Sequence edits to a minibinder against thioredoxin

The target was thioredoxin from Eubacteriales, with the sequence: MSAITITEENFTQKTKGSIPLLVDFWAPWCGYCRAIAPAVEQLAQDYESRIIVGKINIDEQMKIAEKYQIMTIPTLILFKDGNASQPLVAPKNRSQIETWLKEQGVQLD

The starting design was a minibinder of 75 residues: GLSFEEKVDKLAEAFIEAAEKYSDYKERSEAFVELVAEYFPNLSKLVRKKIAMALLNVPPDEMREQLEETLRFFV

Predicted complex (target, then binder):
Amino acid sequence: MSAITITEENFTQKTKGSIPLLVDFWAPWCGYCRAIAPAVEQLAQDYESRIIVGKINIDEQMKIAEKYQIMTIPTLILFKDGNASQPLVAPKNRSQIETWLKEQGVQLD
Amino acid sequence: GLSFEEKVDKLAEAFIEAAEKYSDYKERSEAFVELVAEYFPNLSKLVRKKIAMALLNVPPDEMREQLEETLRFFV
């Protein structure tokens, strides 16, 4: 399953599902966001039964970005069991994201 | 004046120094916004904030490349 686009319209529904939602906050002008995007897409495909991956373009979804106090991008937040995680700021690679997801209690095996 | 490449070199160095100096994201962001204005004074405050946001936590060894990529979007 590919990463899905998250907007104000679907945000509440997608954050309240039984499967954890990994959100990537990004923008098209952000070079580092583009550098990490392939890893985020691979996680969406490889872990489709374990997580849903969503992308929030902060240029288009400023109210969501403000609600979660996004000051830098890329930033990942996991929504699990009705709770937002602490952010993972500027992850370097897929392995760092996987390690962080396990720390949040996500079963990746 | 300075070429685009020379401005990128100097701004990247200044960003690395500011990131080392300011651990607080609000202070660092404000410093980045002002530094962008110093080298690219025609960019709006909104655009300067976007640039700061994209570079705020880029590691020193990637700063120049990522800054150039981000600037090329706006300049």

All structures were predicted, and every outcome was computed from their interfaces rather than measured.

The first candidate combined K26M, A54W, V58F and F73M, and its predicted binding was far weaker than that of the starting design, which remained the parent. The model could not place it reliably on the target. In the parent, the binder's Ala54 rested against the target's Trp29 and Cys30, so a tryptophan there may have been too large to fit, although no edit could be singled out.

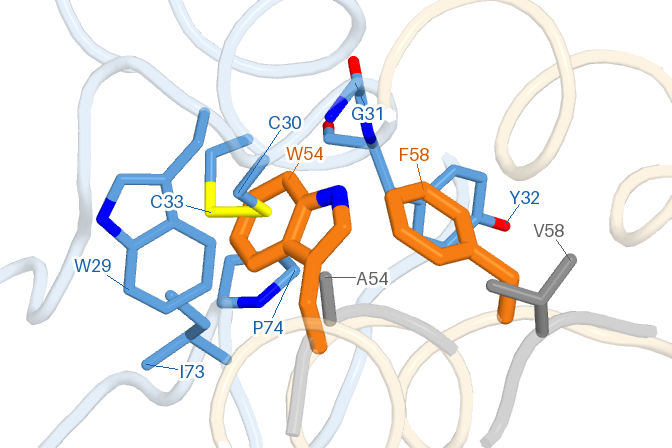
A54W and V58F overlaid on the parent's pose, with old side chains in gray, new ones in orange and target residues, including Trp29, Cys30 and Tyr32, in blue. These views use one predicted model apiece and draw its polar contacts as dashes; some don't hold up in repeat predictions, and the text doesn't count them.

F73I was predicted to be tolerated, with no clear gain, and was not kept. Phe73, in the binder's fourth helix, had lain against the target's Pro28 and Trp29, whereas isoleucine retained only the Trp29 contact. A branched hydrophobic side chain could apparently stand in for the ring.

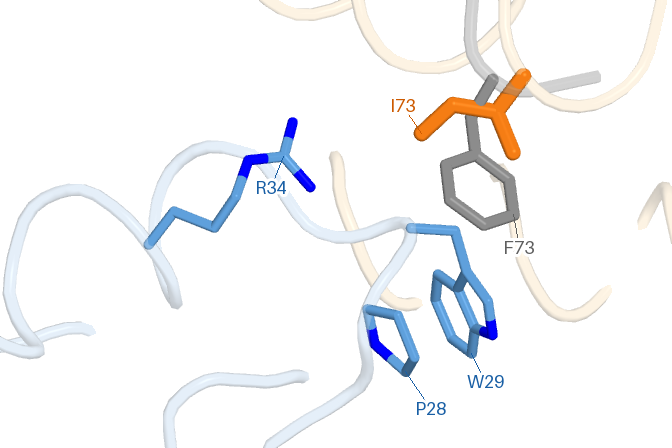
F73I beside the target's Pro28, Trp29 and Arg34.

With T70N, also in the fourth helix, predicted affinity was much lower. Both threonine and asparagine only grazed the target's Trp29, Cys30 and Gly31, but contacts changed elsewhere. The binder's Met53 lost its packing against the target's Ile70 and its backbone hydrogen bond with Ile73, while binder Ala54 parted from target Cys30. The more polar asparagine, which lacks threonine's methyl group, may have disturbed how the third and fourth helices sat together.

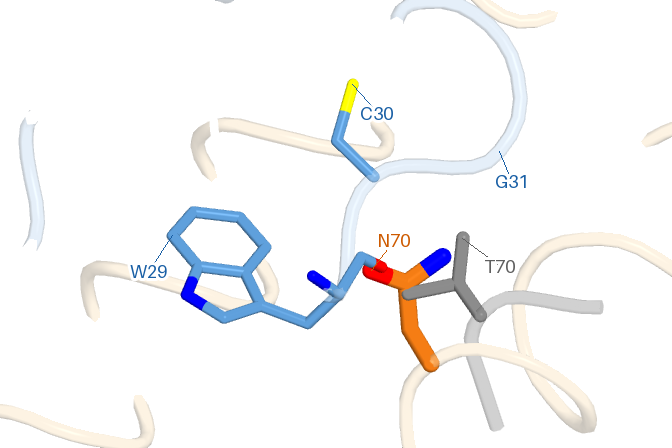
T70N near the target's Trp29, Cys30 and Gly31.

L56R made the design far less likely to bind, by the model. Leu56, in the binder's third helix, had leaned on the target's Thr72, and with arginine no dependable binding arrangement emerged. A long, charged side chain was probably hard to accommodate beside this uncharged stretch of target loop.

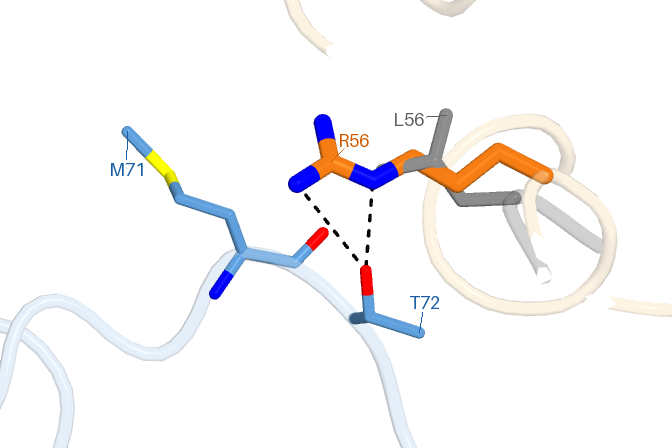
L56R with the target's Met71 and Thr72.

F73W was predicted to be advantageous, and this candidate became the parent. Like the phenylalanine before it, the binder's Trp73 lay against the target's Pro28 and Trp29, although binder Met53 no longer packed against that target tryptophan. With the same partners on either side of the edit, the gain plausibly came from the broader indole ring covering them more fully than phenylalanine or isoleucine could.

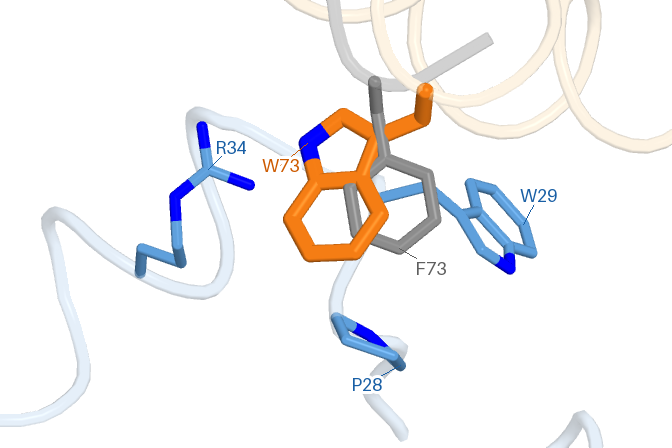
F73W beside the target's Pro28, Trp29 and Arg34.

A54I, in the third helix, was expected to hurt badly. Isoleucine met the target's Trp29 and Cys30 just as alanine had, but the binder's loop residues Pro59 and Glu62 lost their packing against the target's Tyr32. The extra bulk may have propped the surfaces apart, a reading also consistent with the earlier candidate containing A54W.

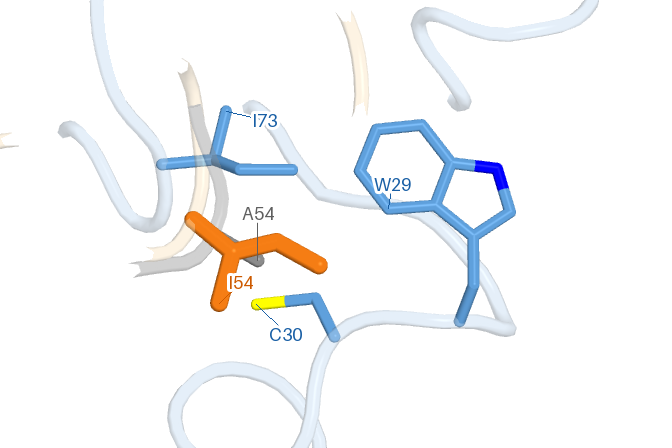
A54I with the target's Trp29, Cys30 and Ile73.

Predicted binding was far weaker with K50L. Lys50, in the binder's third helix, had both lain along the target's Trp29 and formed a salt bridge with its Asp59. Leucine kept the Trp29 contact and reached target Ile58, but the salt bridge disappeared, as did the contact between binder Ala54 and target Cys30. Lysine seemed to suit this site because it offers a hydrocarbon stem to the ring and a positive tip to the acid, and leucine could supply only the hydrocarbon.

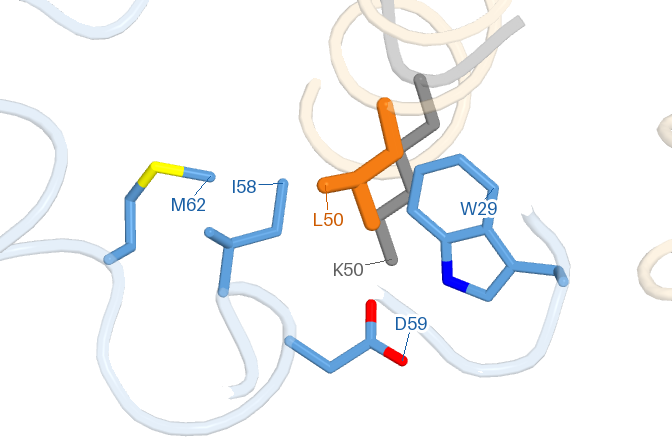
K50L among the target's Trp29, Ile58, Asp59 and Met62.

K50P was predicted to be severely damaging, and the model found no convincing placement for the binder. Proline cannot pair with the target's Asp59 as lysine did. It also lacks the backbone amide hydrogen that a helix relies on, so it may have distorted the third helix as well.

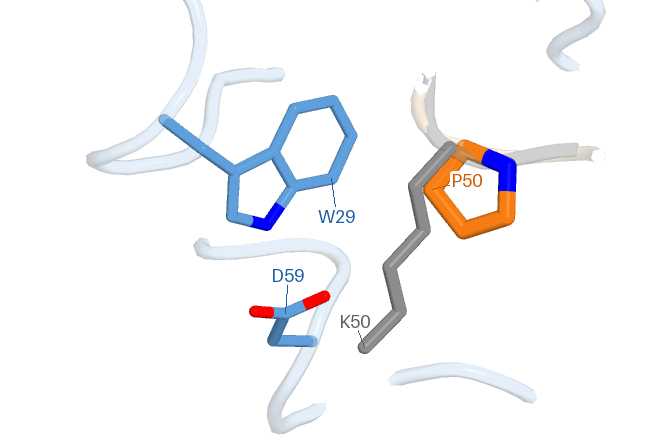
K50P overlaid on the parent's pose, beside the target's Trp29 and Asp59.

The next candidate carried K50Y, M53S, Q66A and E69D, and its predicted affinity was far lower. Its position on the target was too uncertain for new contacts to be assigned. In the parent, the binder's Lys50 and Glu69 formed salt bridges with the target's Asp59 and Arg34, respectively. Binder Met53 nestled among target Ile58, Ile70 and Met71, and binder Gln66 lay against target Tyr32. Disturbing charge pairing and packing together probably removed too much support, but each edit's share was unknown.

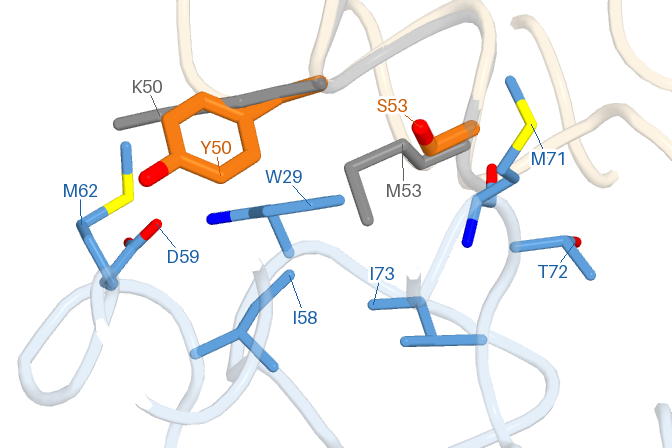
M53S and K50Y overlaid on the parent's pose, with target residues including Trp29, Ile58, Asp59 and Met71.

Together, K50D, L56V, E62M and Q66H were expected to hurt greatly. The binder shifted on the target, its Asp50 and Met62 found no consistent partners, and its Val56 only brushed the target's Thr72. Binder His66 still met target Tyr32, but the hydrogen bond that Glu62 had made to that tyrosine was gone. Binder Met53 also left target Ile58 and Ile70, and the salt bridge to target Arg34 broke. Repulsion between the new aspartate and the target's Asp59 was one plausible contributor.

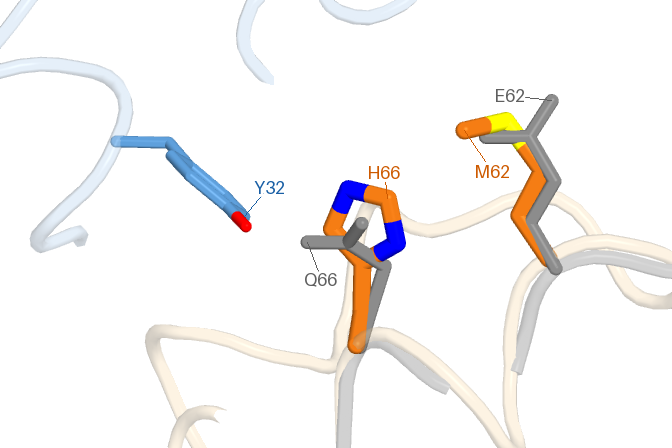
Q66H and E62M near the target's Tyr32, with the parent overlaid on the candidate's pose.

E69Q left predicted affinity essentially unchanged and was not adopted. Glu69, in the binder's fourth helix, had formed a salt bridge with the target's Arg34, whereas the neutral glutamine made only glancing contact with that arginine and Gly31. This charge pair therefore seemed dispensable, as salt bridges that compete with water often are.

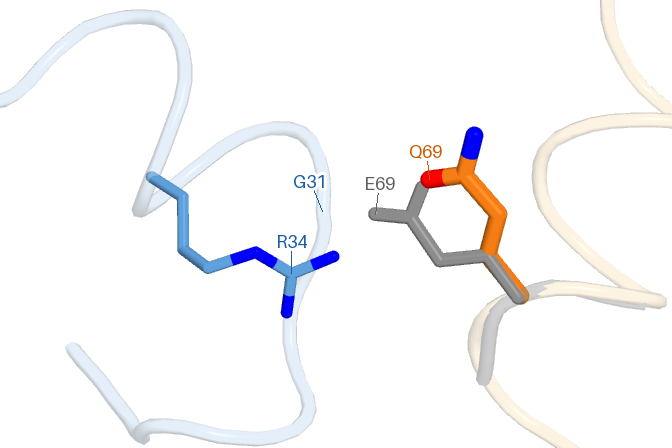
E69Q with the target's Gly31 and Arg34.

L46R made the design more likely to bind, by the model, and was carried forward. At this position in the third helix, leucine and arginine alike only skimmed the target's Met62, so the contacts did not explain the gain. A longer-range attraction to the target's Asp59 was possible, but no new salt bridge appeared.

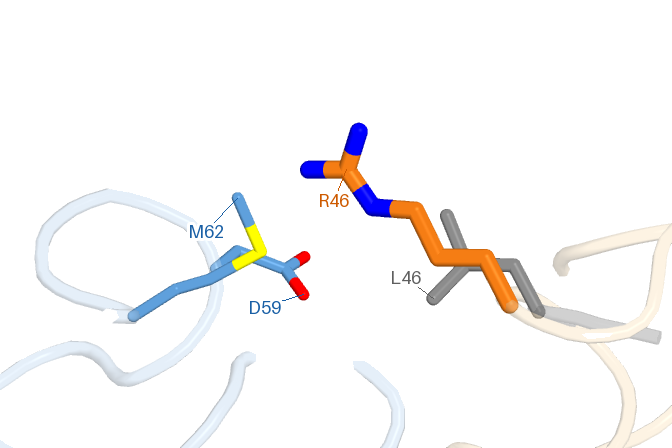
L46R near the target's Asp59 and Met62.

Against this new parent, the combination of K26S, L56F, N57S and E62Q gave weaker predicted binding. The binder's Phe56 kept leucine's contact with the target's Thr72 but not with Met71, and binder Gln62 no longer hydrogen-bonded to target Tyr32. The serines, like the residues they replaced, made little or no contact. Binder Tyr25 gained packing and a hydrogen bond at target Met71, and binder Met53 gained packing at target Thr72, but these apparently did not compensate. The decline could not be traced to one edit.

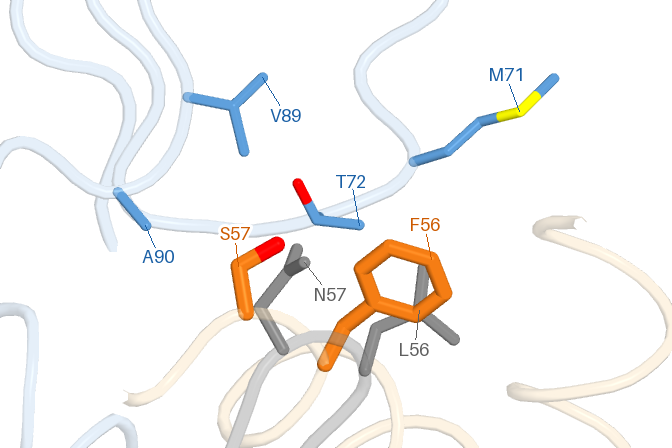
L56F and N57S with the target's Met71, Thr72, Val89 and Ala90.

L56G was predicted to be tolerated, and the parent stayed as it was. Glycine gave up leucine's close contact with the target's Met71 and Thr72. Meanwhile, binder Tyr25 settled against target Thr72 and Val89, and binder Asn57 against target Ala90, which may have offset the loss. The position evidently did not need a side chain, even though it had accommodated arginine poorly.

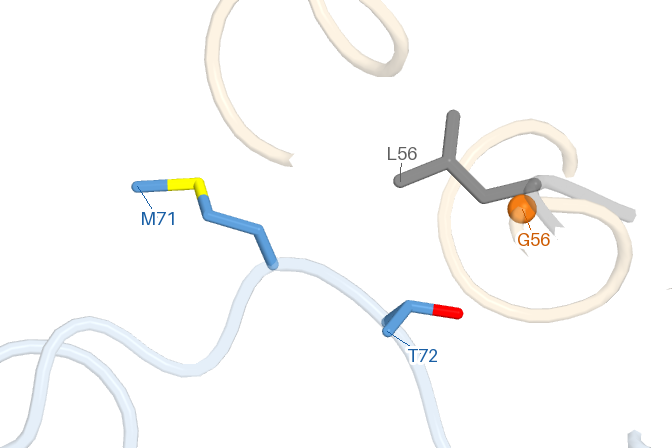
L56G beside the target's Met71 and Thr72.

N57A was expected neither to help nor to hurt, and it did not replace the parent. Asn57, in the loop after the binder's third helix, had made only light contact with the target's Tyr32, Thr72 and Val89, and alanine sat just as loosely by Thr72, Val89 and Ala90. Binder Met53 gained packing against target Thr72. The asparagine's amide appeared to contribute little.

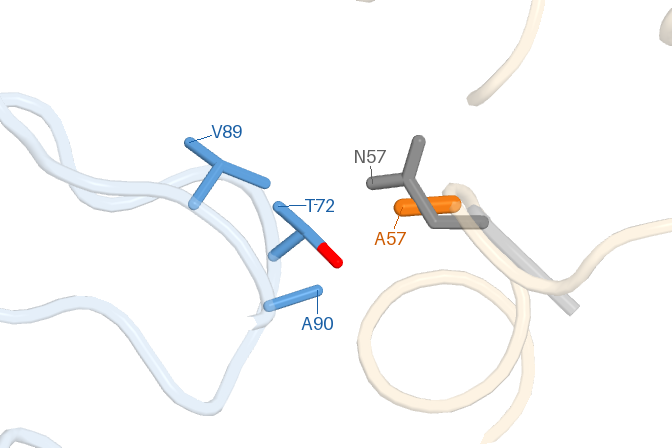
N57A near the target's Thr72, Val89 and Ala90.

A candidate with K26M, M53Y, W73L and F74V was predicted to be much less likely to bind. Its Tyr53 nevertheless contacted the target's Trp29, Ile58 and the loop from Ile70 to Ile73, adding a hydrogen bond to the Ile70 backbone, and its Met26 rested on target Met71. Binder Leu73 and Val74 still met target Trp29, though the leucine exchanged target Pro28 for Arg34. Despite further gains elsewhere, the binder lost Lys50's salt bridge, Glu62's hydrogen bond and Leu56's contact with target Met71. The bulky tyrosine or the smaller side chains around Trp29 may have unsettled the fit, but their effects could not be separated.

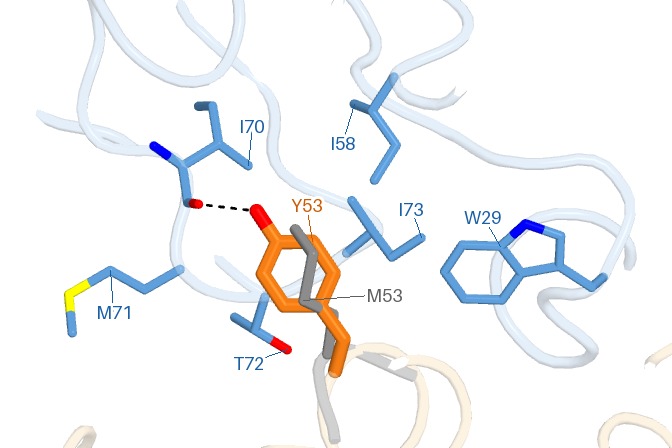
M53Y among the target's Trp29, Ile58, Ile70, Met71, Thr72 and Ile73.

With Y25Q, I51V, L56G and N57A, predicted affinity was higher, and the candidate replaced the parent. Tyr25, in the binder's second helix, had only brushed the target, whereas Gln25 packed against the target's Met71 and hydrogen-bonded to its Thr72. Binder position 51 had no lasting target contact before or after, Gly56 and Ala57 touched lightly, and Met53 lost its backbone hydrogen bond to target Thr72. Because L56G and N57A had each been neutral alone, the glutamine's flexible, polar side chain offered a plausible explanation. However, Y25Q was never isolated, and I51V or the combination may have mattered.

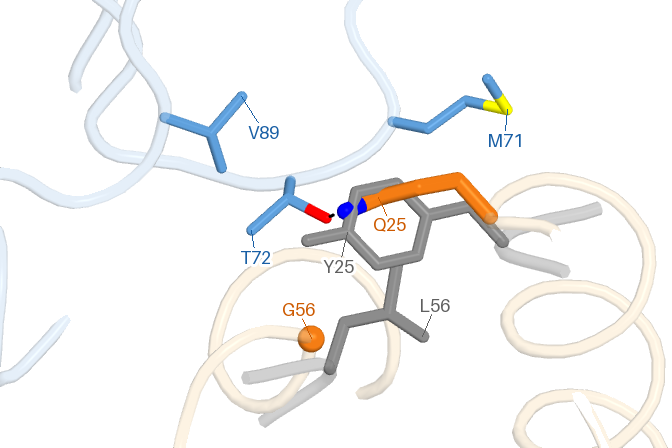
Y25Q and L56G with the target's Met71, Thr72 and Val89.

This candidate was the best overall, with far stronger predicted binding than the starting design and a confidently modelled interface. It carried Y25Q, L46R, I51V, L56G, N57A and F73W, giving the sequence: GLSFEEKVDKLAEAFIEAAEKYSDQKERSEAFVELVAEYFPNLSKRVRKKVAMALGAVPPDEMREQLEETLRWFV

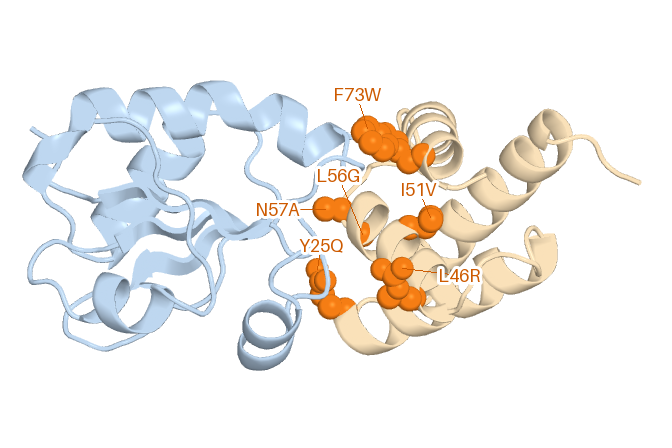
The final complex, with the target in pale blue, the binder in pale orange and side chains that differ from the start as orange spheres.

Taken together, the predictions favored a binder that closely surrounded the target's Trp29. On the binder, this meant lysine at position 50 to lie along the ring and pair with target Asp59, a small residue such as alanine at 54, and threonine rather than asparagine at 70. Position 73 suited a hydrophobic side chain, with tryptophan the best of those tried, alongside Phe74. Binder Met53 sat among the target's Ile58, Ile70, Met71 and Ile73 and bonded backbone to backbone with the last, while binder Val58, Pro59, Glu62 and Gln66 gathered around target Tyr32. These residues and Phe74 were never edited alone, so their preferences were less certain.

Toward the edges, the predictions favored arginine at binder position 46 and, as a set, glutamine at 25, valine at 51 and small residues at 56 and 57, while the charge at 69 was optional. They argued against added bulk at 54, arginine at 56, and replacing the lysine at 50 with a hydrophobic or helix-breaking residue. New contacts did not reliably improve predicted binding, particularly when they came with the loss of polar links to the target's Asp59 and Tyr32.